Student: The target is a DUF4019 domain-containing protein from Luteolibacter, with this sequence: MKTNFLALPLAAATALVCSCQEVKMKVETAGDAAFARKTFESLARGDQAVSADIDWKTLKSFGTDVGAAYVVMASEEDQRRFREGFITQFSSAFQTAGGKVEAFGGWKVIEHDATHTVVTAVSPDKILRITVNERDGKERVSGFGVTPL

The starting minibinder is: MSKKLKKLLKKEIKEIKKLYEKNEEDRKIAEIRAYILYQIFKNSNDDDEAVEKLEEFEKNKEKYLKEYADYDPSEPPAIFAGYFPALIFFDPD

Predicted structure:
Amino acid sequence: MKTNFLALPLAAATALVCSCQEVKMKVETAGDAAFARKTFESLARGDQAVSADIDWKTLKSFGTDVGAAYVVMASEEDQRRFREGFITQFSSAFQTAGGKVEAFGGWKVIEHDATHTVVTAVSPDKILRITVNERDGKERVSGFGVTPL
Amino acid sequence: MSKKLKKLLKKEIKEIKKLYEKNEEDRKIAEIRAYILYQIFKNSNDDDEAVEKLEEFEKNKEKYLKEYADYDPSEPPAIFAGYFPALIFFDPD
Repeated sequence: MKTNFLALPLAAATALVCSCQEVKMKVETAGDAAFARKTFESLARGDQAVSADIDWKTLKSFGTDVGAAYVVMASEEDQRRFREGFITQFSSAFQTAGGKVEAFGGWKVIEHDATHTVVTAVSPDKILRITVNERDGKERVSGFGVTPL
Repeated sequence: MSKKLKKLLKKEIKEIKKLYEKNEEDRKIAEIRAYILYQIFKNSNDDDEAVEKLEEFEKNKEKYLKEYADYDPSEPPAIFAGYFPALIFFDPD
């Protein structure tokens, strides 16, 4: 009795369509996870060039609304000093704490819509959450957060 | 980083984190201790010097906390917007 090779083409076609949609979603968001990772690594390293990849006007950093404070600063010079200081301070503290960017893995998108994406990475005891937004045709990090596992 | 420095530093960061999570008054003390750590590393040329200063801080905590009693961490310098969270949320375990 011959049984189900015709069913295999249908199952294969269904799986192929699901795979294509899954791959399409991964292609559409793959850059966001890599972008979030590289931005975090550059920030931890203290690379001032990372400033271009941060949305300072909307930044939420570990429970603090940095963007709210940033937008009301008196001058562009004050804003520039703040951006430079933030990056230097983060790097200094990250290294002082003995932080290791390699401790975070499993970089993936967990939320995605037209204007923002949430990326997570996991260490043994905490989840790093990074928000990426799109404004003026450019993606920038707009949030950092950590929760315990 | 030397093994001795890592041990002293891990202990201090753990204490800072405990204080931060406890209540508002202890949070101010946590922020002052984090600022003292910042100053120790800023003013040290190598691990041995950082160990000496950190051991002196451990031995003389009351003196150092009193010396910094007028420090107001809610008054930025914007210096702590990145420093404090990076210090307490990214320690190795």

What is the site like?

Tutor: It is largely nonpolar, with target Phe40, Phe62, Phe82, Phe86, Phe90 and Phe94 alongside the small Ala93 and Ala97 and the polar Gln89 and Thr96. The binder meets it mainly through its fourth helix and the following loop. Both chains have a Phe90, so keep the two apart. All structures and binding outcomes here are computed rather than measured.

Student: The first trial swaps binder tyrosine 83 to tryptophan and proline 85 to glycine. Does that weaken or strengthen the association?

Tutor: It greatly weakens predicted binding, so the starting design stays. In the fourth helix, Tyr83 rests against target Gln89 and Ala93, and Pro85 against target Phe62. The variant has no reliable placement. Glycine removes a rigid, nonpolar ring, which may matter, but this pair cannot separate the swaps.

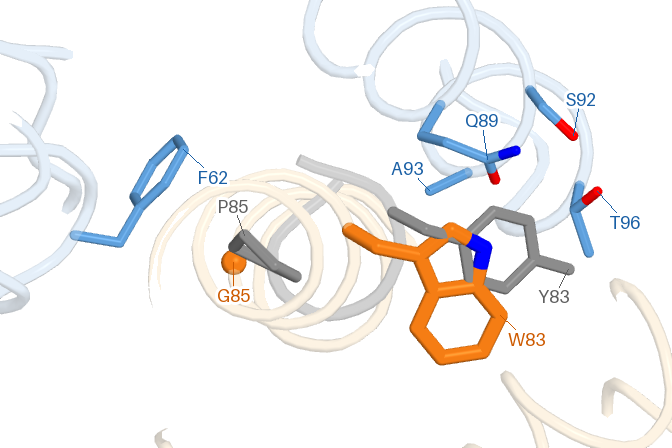
Binder tyrosine 83 to tryptophan and proline 85 to glycine, with old side chains gray, new ones orange, and target residues including Phe62, Gln89 and Ala93 blue. The close-ups each come from a single predicted structure, whose polar contacts are dashed; the discussion ignores those that don't recur across predictions.

Student: Does tyrosine 83 to tryptophan alone compromise binding relative to the running best?

Tutor: No, it's a predicted improvement, and Trp83 is carried forward. It touches target Gln89 and Ala93 as tyrosine does, so perhaps its broader ring covers them better. Binder Ala78 takes over from Ala81 against target Phe86, Ala81 gains target Thr64, and binder Leu9 leaves target Thr96. This points to the glycine as the previous trial's problem.

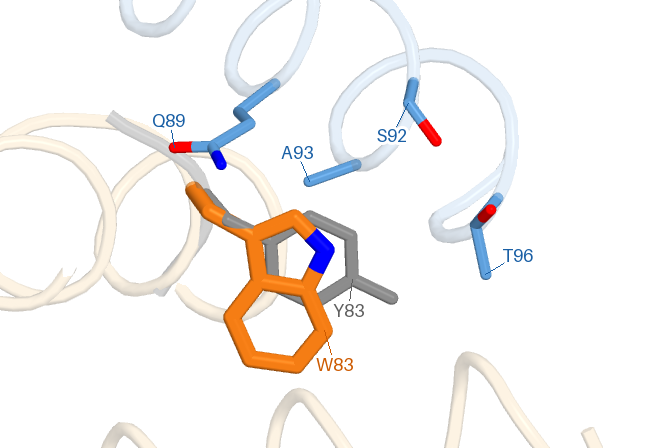
Binder tyrosine 83 to tryptophan, with target Gln89, Ser92, Ala93 and Thr96.

Student: My colleague thinks the alanine 81 to histidine variant binds more poorly. Is that true?

Tutor: Yes, far more poorly in the prediction, so it is dropped. Ala81, in the binder's fourth helix, touches target Thr64 and makes a backbone hydrogen bond to target Ser61. With histidine, no dependable arrangement emerges. Its stiff, polar ring may be a poor match for nearby target Val66 and Phe86.

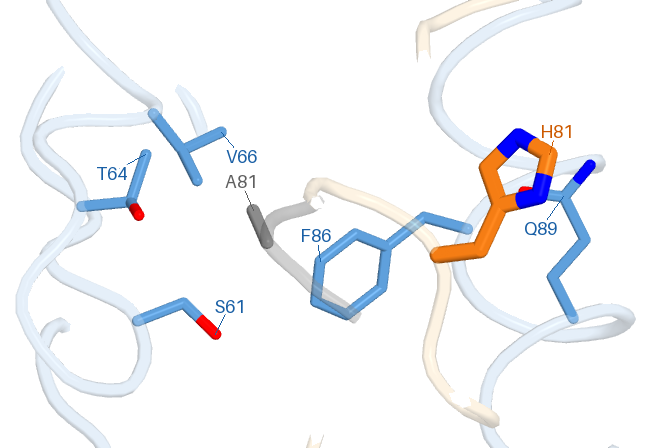
Binder alanine 81 to histidine, laid onto the earlier pose near target Ser61, Thr64, Val66 and Phe86.

Student: Do leucine 87 to tyrosine and aspartate 91 to leucine weaken or strengthen the association?

Tutor: They weaken it sharply in the model, and neither is kept. Binder Leu87 lies against target Thr96 and Ala97, while Asp91, in the loop, only grazes target Ala97 and Lys126. The variant's position is uncertain. Tyrosine might crowd the target helix, or leucine might be unsuited to a site that holds a charge.

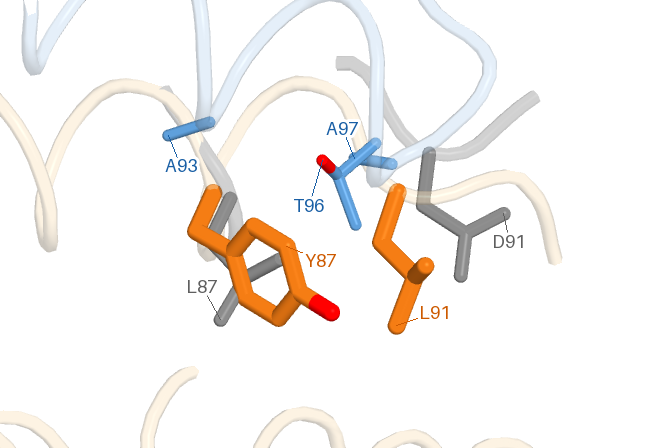
Binder leucine 87 to tyrosine and aspartate 91 to leucine, with target Ala93, Thr96 and Ala97.

Student: Does tyrosine 20 to aspartate, with proline 85 to leucine, compromise binding?

Tutor: Yes, predicted binding suffers badly, and the running best stands. Tyr20, in the binder's first helix, only brushes target Thr64, whereas Pro85 sits against target Phe62. Again a variant lacking that proline cannot be placed with confidence. Its compact ring may matter, though losing Tyr20 could also disturb the binder's fold.

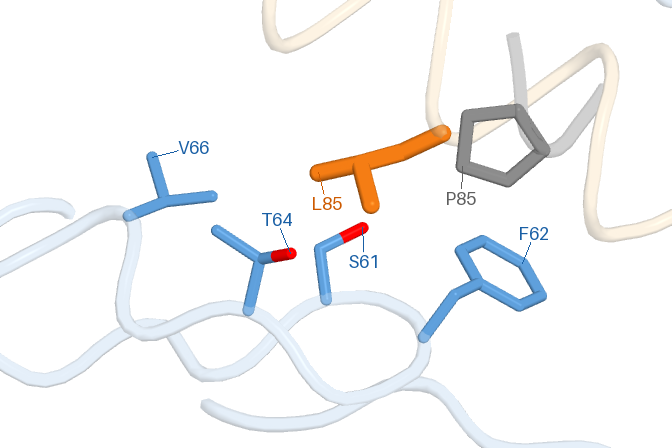
Binder proline 85 to leucine, with target Ser61, Phe62, Thr64 and Val66.

Student: My colleague expects poorer binding from alanine 81 to serine. What is your opinion?

Tutor: The prediction agrees, by a wide margin, so serine is discarded. Alanine's contacts with target Ser61 and Thr64 give way to an unresolved interface. Serine adds only a hydroxyl, so bulk is an unlikely cause. As with histidine, I suspect polarity or a weaker tendency to form a helix.

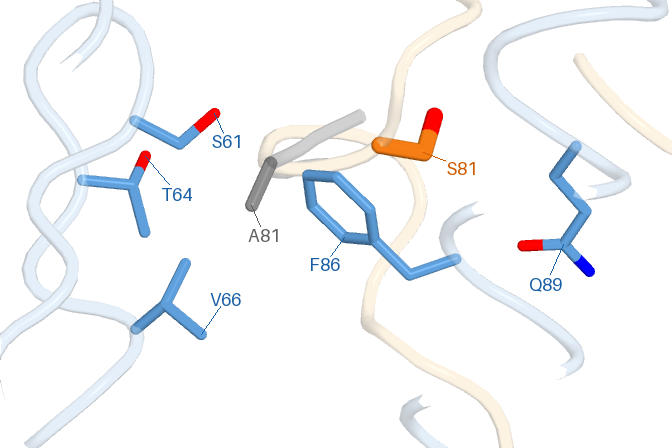
Binder alanine 81 to serine, laid onto the earlier pose near target Ser61, Thr64 and Val66.

Student: Do glutamate 75 to aspartate and phenylalanine 90 to tryptophan weaken or strengthen the association?

Tutor: They are predicted to weaken it greatly, and both are set aside. Both are loop positions. Binder Glu75 hardly reaches target Gln89, but binder Phe90 nestles among target Phe40, Phe62, Phe90, Phe94, Phe104, Leu128 and Val146. The variant finds no convincing fit. Tryptophan may be too large for that pocket, although its effect is not isolated.

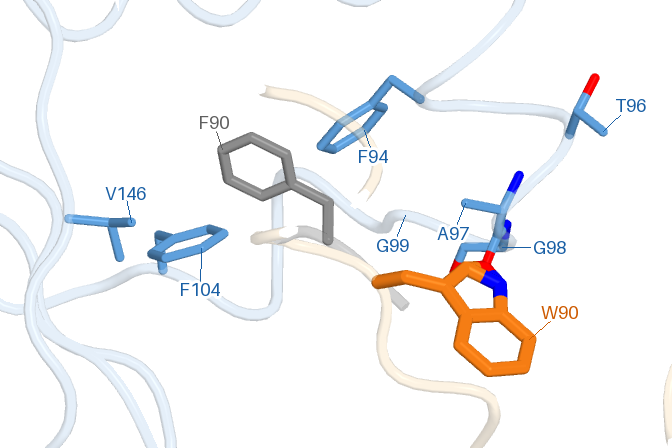
Binder phenylalanine 90 to tryptophan, with target Phe94, Phe104 and Val146.

Student: Does alanine 86 to threonine, with phenylalanine 90 to tyrosine, compromise binding?

Tutor: Yes, severely in the model, so neither stays. Binder Ala86 tucks its methyl group against target Phe90, Ala93 and Phe94, beside the pocket holding binder Phe90. The new contacts cannot be trusted. Each swap brings a hydroxyl and extra bulk to a nonpolar surface, so either could be responsible.

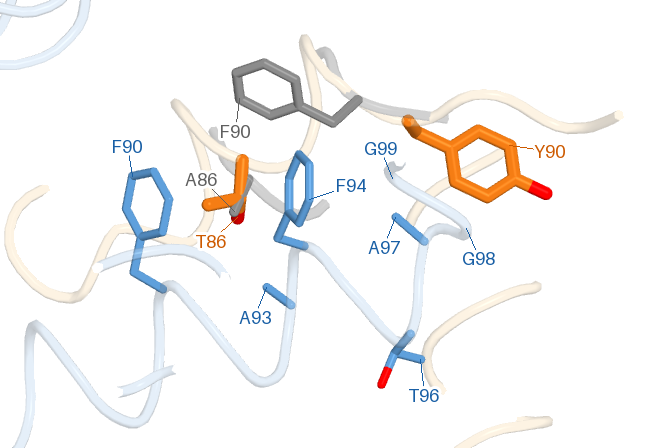
Binder alanine 86 to threonine and phenylalanine 90 to tyrosine, with target Phe90, Ala93 and Phe94.

Student: Is my colleague right that alanine 78 to glutamate, with alanine 81 to methionine, gives poorer binding?

Tutor: No, it is predicted to bind far more strongly, and both swaps join the running best. Binder Met81 keeps target Thr64 and reaches Val66, Ala69, Phe82 and Phe86, though the hydrogen bond to Ser61 goes. A long, flexible, nonpolar chain plausibly fills this patch as histidine and serine cannot. A helical turn away, Glu78 keeps target Phe82 and trades Phe86 for Gly85.

Elsewhere, binder Leu9, Ile13 and Ile79 gain target Thr96, Ala97 and Gln89 respectively, while Trp83 leaves target Gln89 and Leu87 leaves target Thr96 and Ala97. The gain belongs to the pair, since neither swap is made alone.

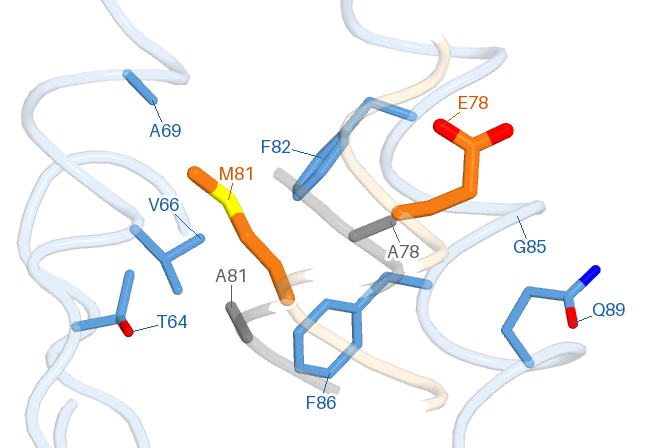
Binder alanine 78 to glutamate and alanine 81 to methionine, with target Val66, Ala69, Phe82, Gly85 and Phe86.

Student: Does proline 76 to leucine weaken or strengthen the association?

Tutor: It weakens computed binding a great deal, so proline stays. Neither residue holds a lasting target contact from this binder loop. Binder Trp83 trades target Thr96 for Gln89, and Leu87 regains target Ala97, which hardly explains the loss. Proline may steady the approach to the fourth helix.

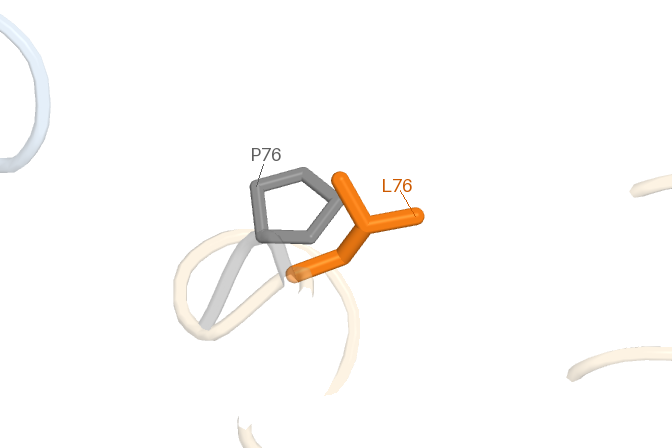
Binder proline 76 to leucine, with no target residue close enough to draw.

Student: Does serine 74 to valine, with proline 85 to glycine, compromise binding?

Tutor: Yes, the predicted loss is large, and both are dropped. Binder Ser74 sits in a loop with no consistent target partner, while glycine removes the ring lying on target Phe62. The variant has no trustworthy docking position. Valine may contribute, but replacing Pro85 is a recurring feature of such losses.

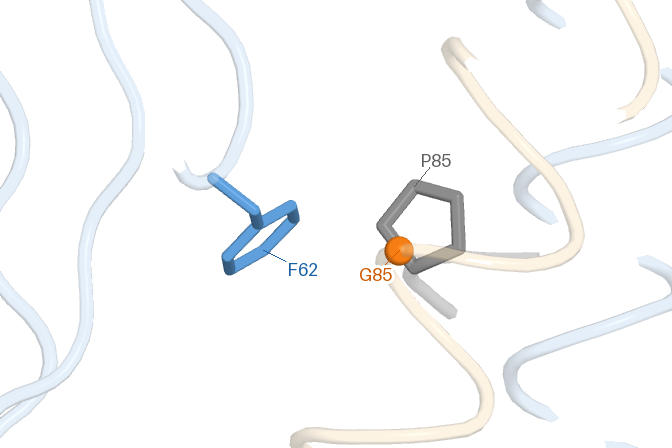
Binder proline 85 to glycine, with target Phe62.

Student: My colleague thinks glutamate 78 to isoleucine, with proline 92 to glutamate, makes binding poorer. Do you agree?

Tutor: Yes, much poorer by prediction, so the running best is unchanged. Binder Ile78 loses glutamate's contacts with target Phe82 and Gly85. In the end loop, Glu92 keeps proline's contact with target Gly98 and adds a backbone hydrogen bond to Ala97 and a salt bridge to Lys126, but approaches the like-charged Asp125.

Binder Trp83 and Leu87 gain contacts, while Leu9, Ile13 and Pro77 lose some. Lost packing or charge repulsion could be the cause, and a new salt bridge evidently guarantees nothing.

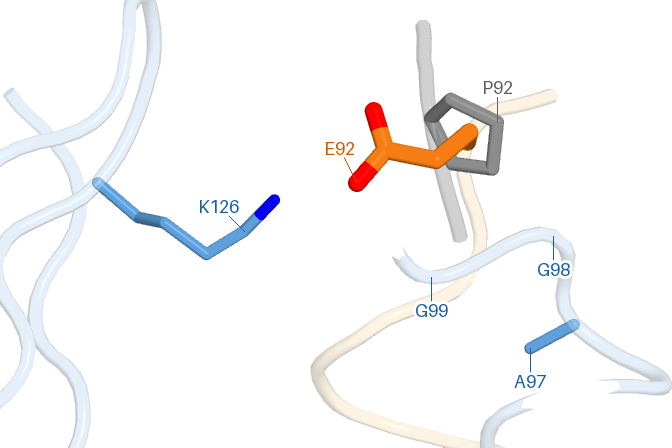
Binder proline 92 to glutamate, with target Ala97, Gly98, Gly99 and Lys126.

Student: Does methionine 81 to valine weaken or strengthen the association?

Tutor: It weakens it substantially in the model, so Met81 remains. Valine still touches target Thr64, Val66, Phe82 and Phe86, but no longer Ala69. Being nonpolar thus seems insufficient here. Methionine's reach probably helps, and valine's branching near the backbone is also less suited to a helix.

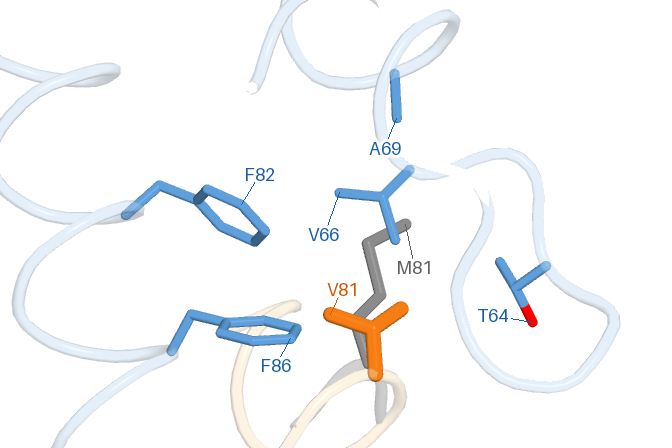
Binder methionine 81 to valine, with target Thr64, Val66, Ala69, Phe82 and Phe86.

Student: Does leucine 9 to valine, with phenylalanine 90 to proline, compromise binding?

Tutor: Yes, expected binding falls steeply, and neither is retained. Leu9, in the binder's first helix, leans on target Thr96, and binder Phe90 fills the aromatic pocket. How the variant sits is unclear. Proline would probably leave that pocket largely empty and constrain the loop, though shortening Leu9 may cost something too.

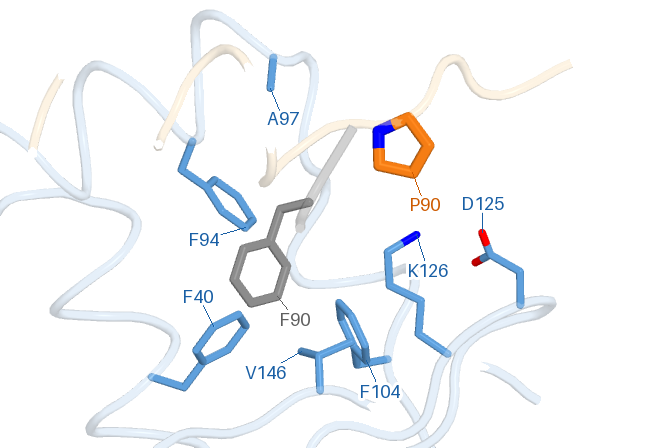
Binder phenylalanine 90 to proline, laid onto the earlier pose near target Phe40, Phe94, Phe104 and Val146.

Student: Is it true, as my colleague thinks, that phenylalanine 89 to leucine, with phenylalanine 90 to tyrosine, lowers binding?

Tutor: Yes, the computed drop is large, so both phenylalanines stay. Binder Phe89 ends the fourth helix against target Phe62, which binder Phe90 also touches. The variant yields no well-defined complex. Both trials with Tyr90 fare badly, suggesting that the pocket resists a hydroxyl, but each includes another swap.

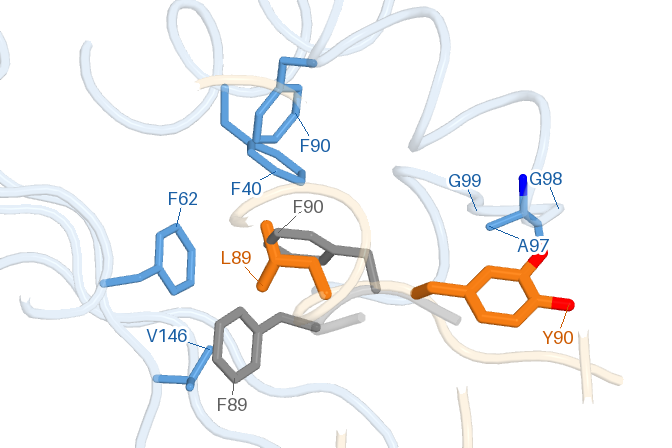
Binder phenylalanine 89 to leucine and phenylalanine 90 to tyrosine, with target Phe40, Phe62, Phe90 and Val146.

Student: Do lysine 42 to leucine and proline 92 to glutamate weaken or strengthen the association?

Tutor: They strengthen predicted binding, and both are kept. Position 42, in the binder's second helix, has no persistent target contact before or after. Glu92 retains target Gly98 and adds a backbone-to-backbone hydrogen bond with target Ala97, while binder Phe90 gains one with target Gly99.

Unlike proline, glutamate has a backbone NH and more freedom to turn, which may let the loop pair with the target. Leu42 might instead help the fold, so neither earns sole credit. The result does make Ile78 the likelier culprit in the earlier Glu92 trial.

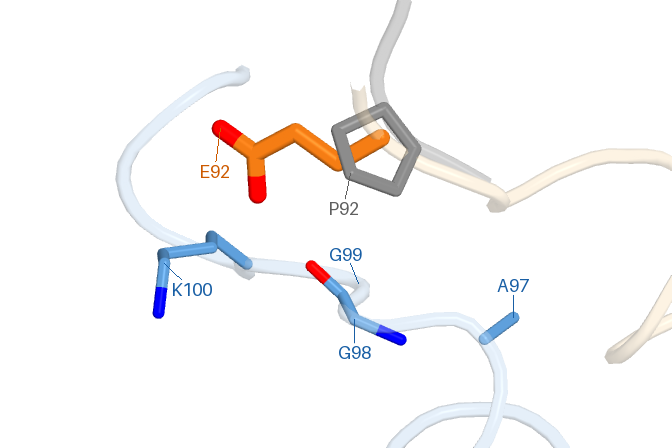
Binder proline 92 to glutamate, with target Ala97, Gly98, Gly99 and Lys100.

Student: Which design is best overall?

Tutor: The one carrying Leu42, Glu78, Met81, Trp83 and Glu92. It is predicted to bind far better than the start, with a confidently modelled interface. Its sequence is: MSKKLKKLLKKEIKEIKKLYEKNEEDRKIAEIRAYILYQIFLNSNDDDEAVEKLEEFEKNKEKYLKEYADYDPSEPPEIFMGWFPALIFFDED

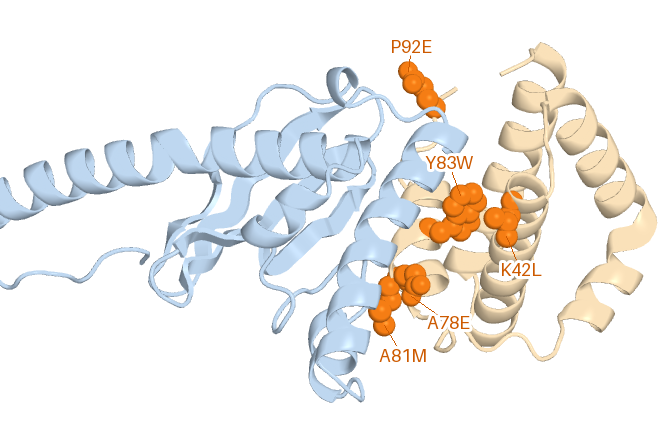
The whole final complex, with the target pale blue, the binder pale orange and side chains that differ from the start as orange spheres.

Student: What does this target want from a binder?

Tutor: The predictions favor closely fitted nonpolar side chains. These are binder Phe90 in the aromatic pocket, a long Met81 reaching target Ala69, and a broad Trp83 over target Ser92, Ala93 and Thr96. On the evidence of paired swaps, they also favor a compact Pro85 and an aromatic Phe89 against target Phe62, a small Ala86, Glu78 beside target Phe82, and an end loop whose backbone can bond to target Ala97 and Gly99.

They disfavor histidine, serine or valine at binder position 81, and leucine in place of Pro76, even though that proline makes no lasting target contact. With less certainty about the individual swaps, they also argue against replacing binder Pro85 or Phe90, or adding bulk and hydroxyls at positions 86 and 87.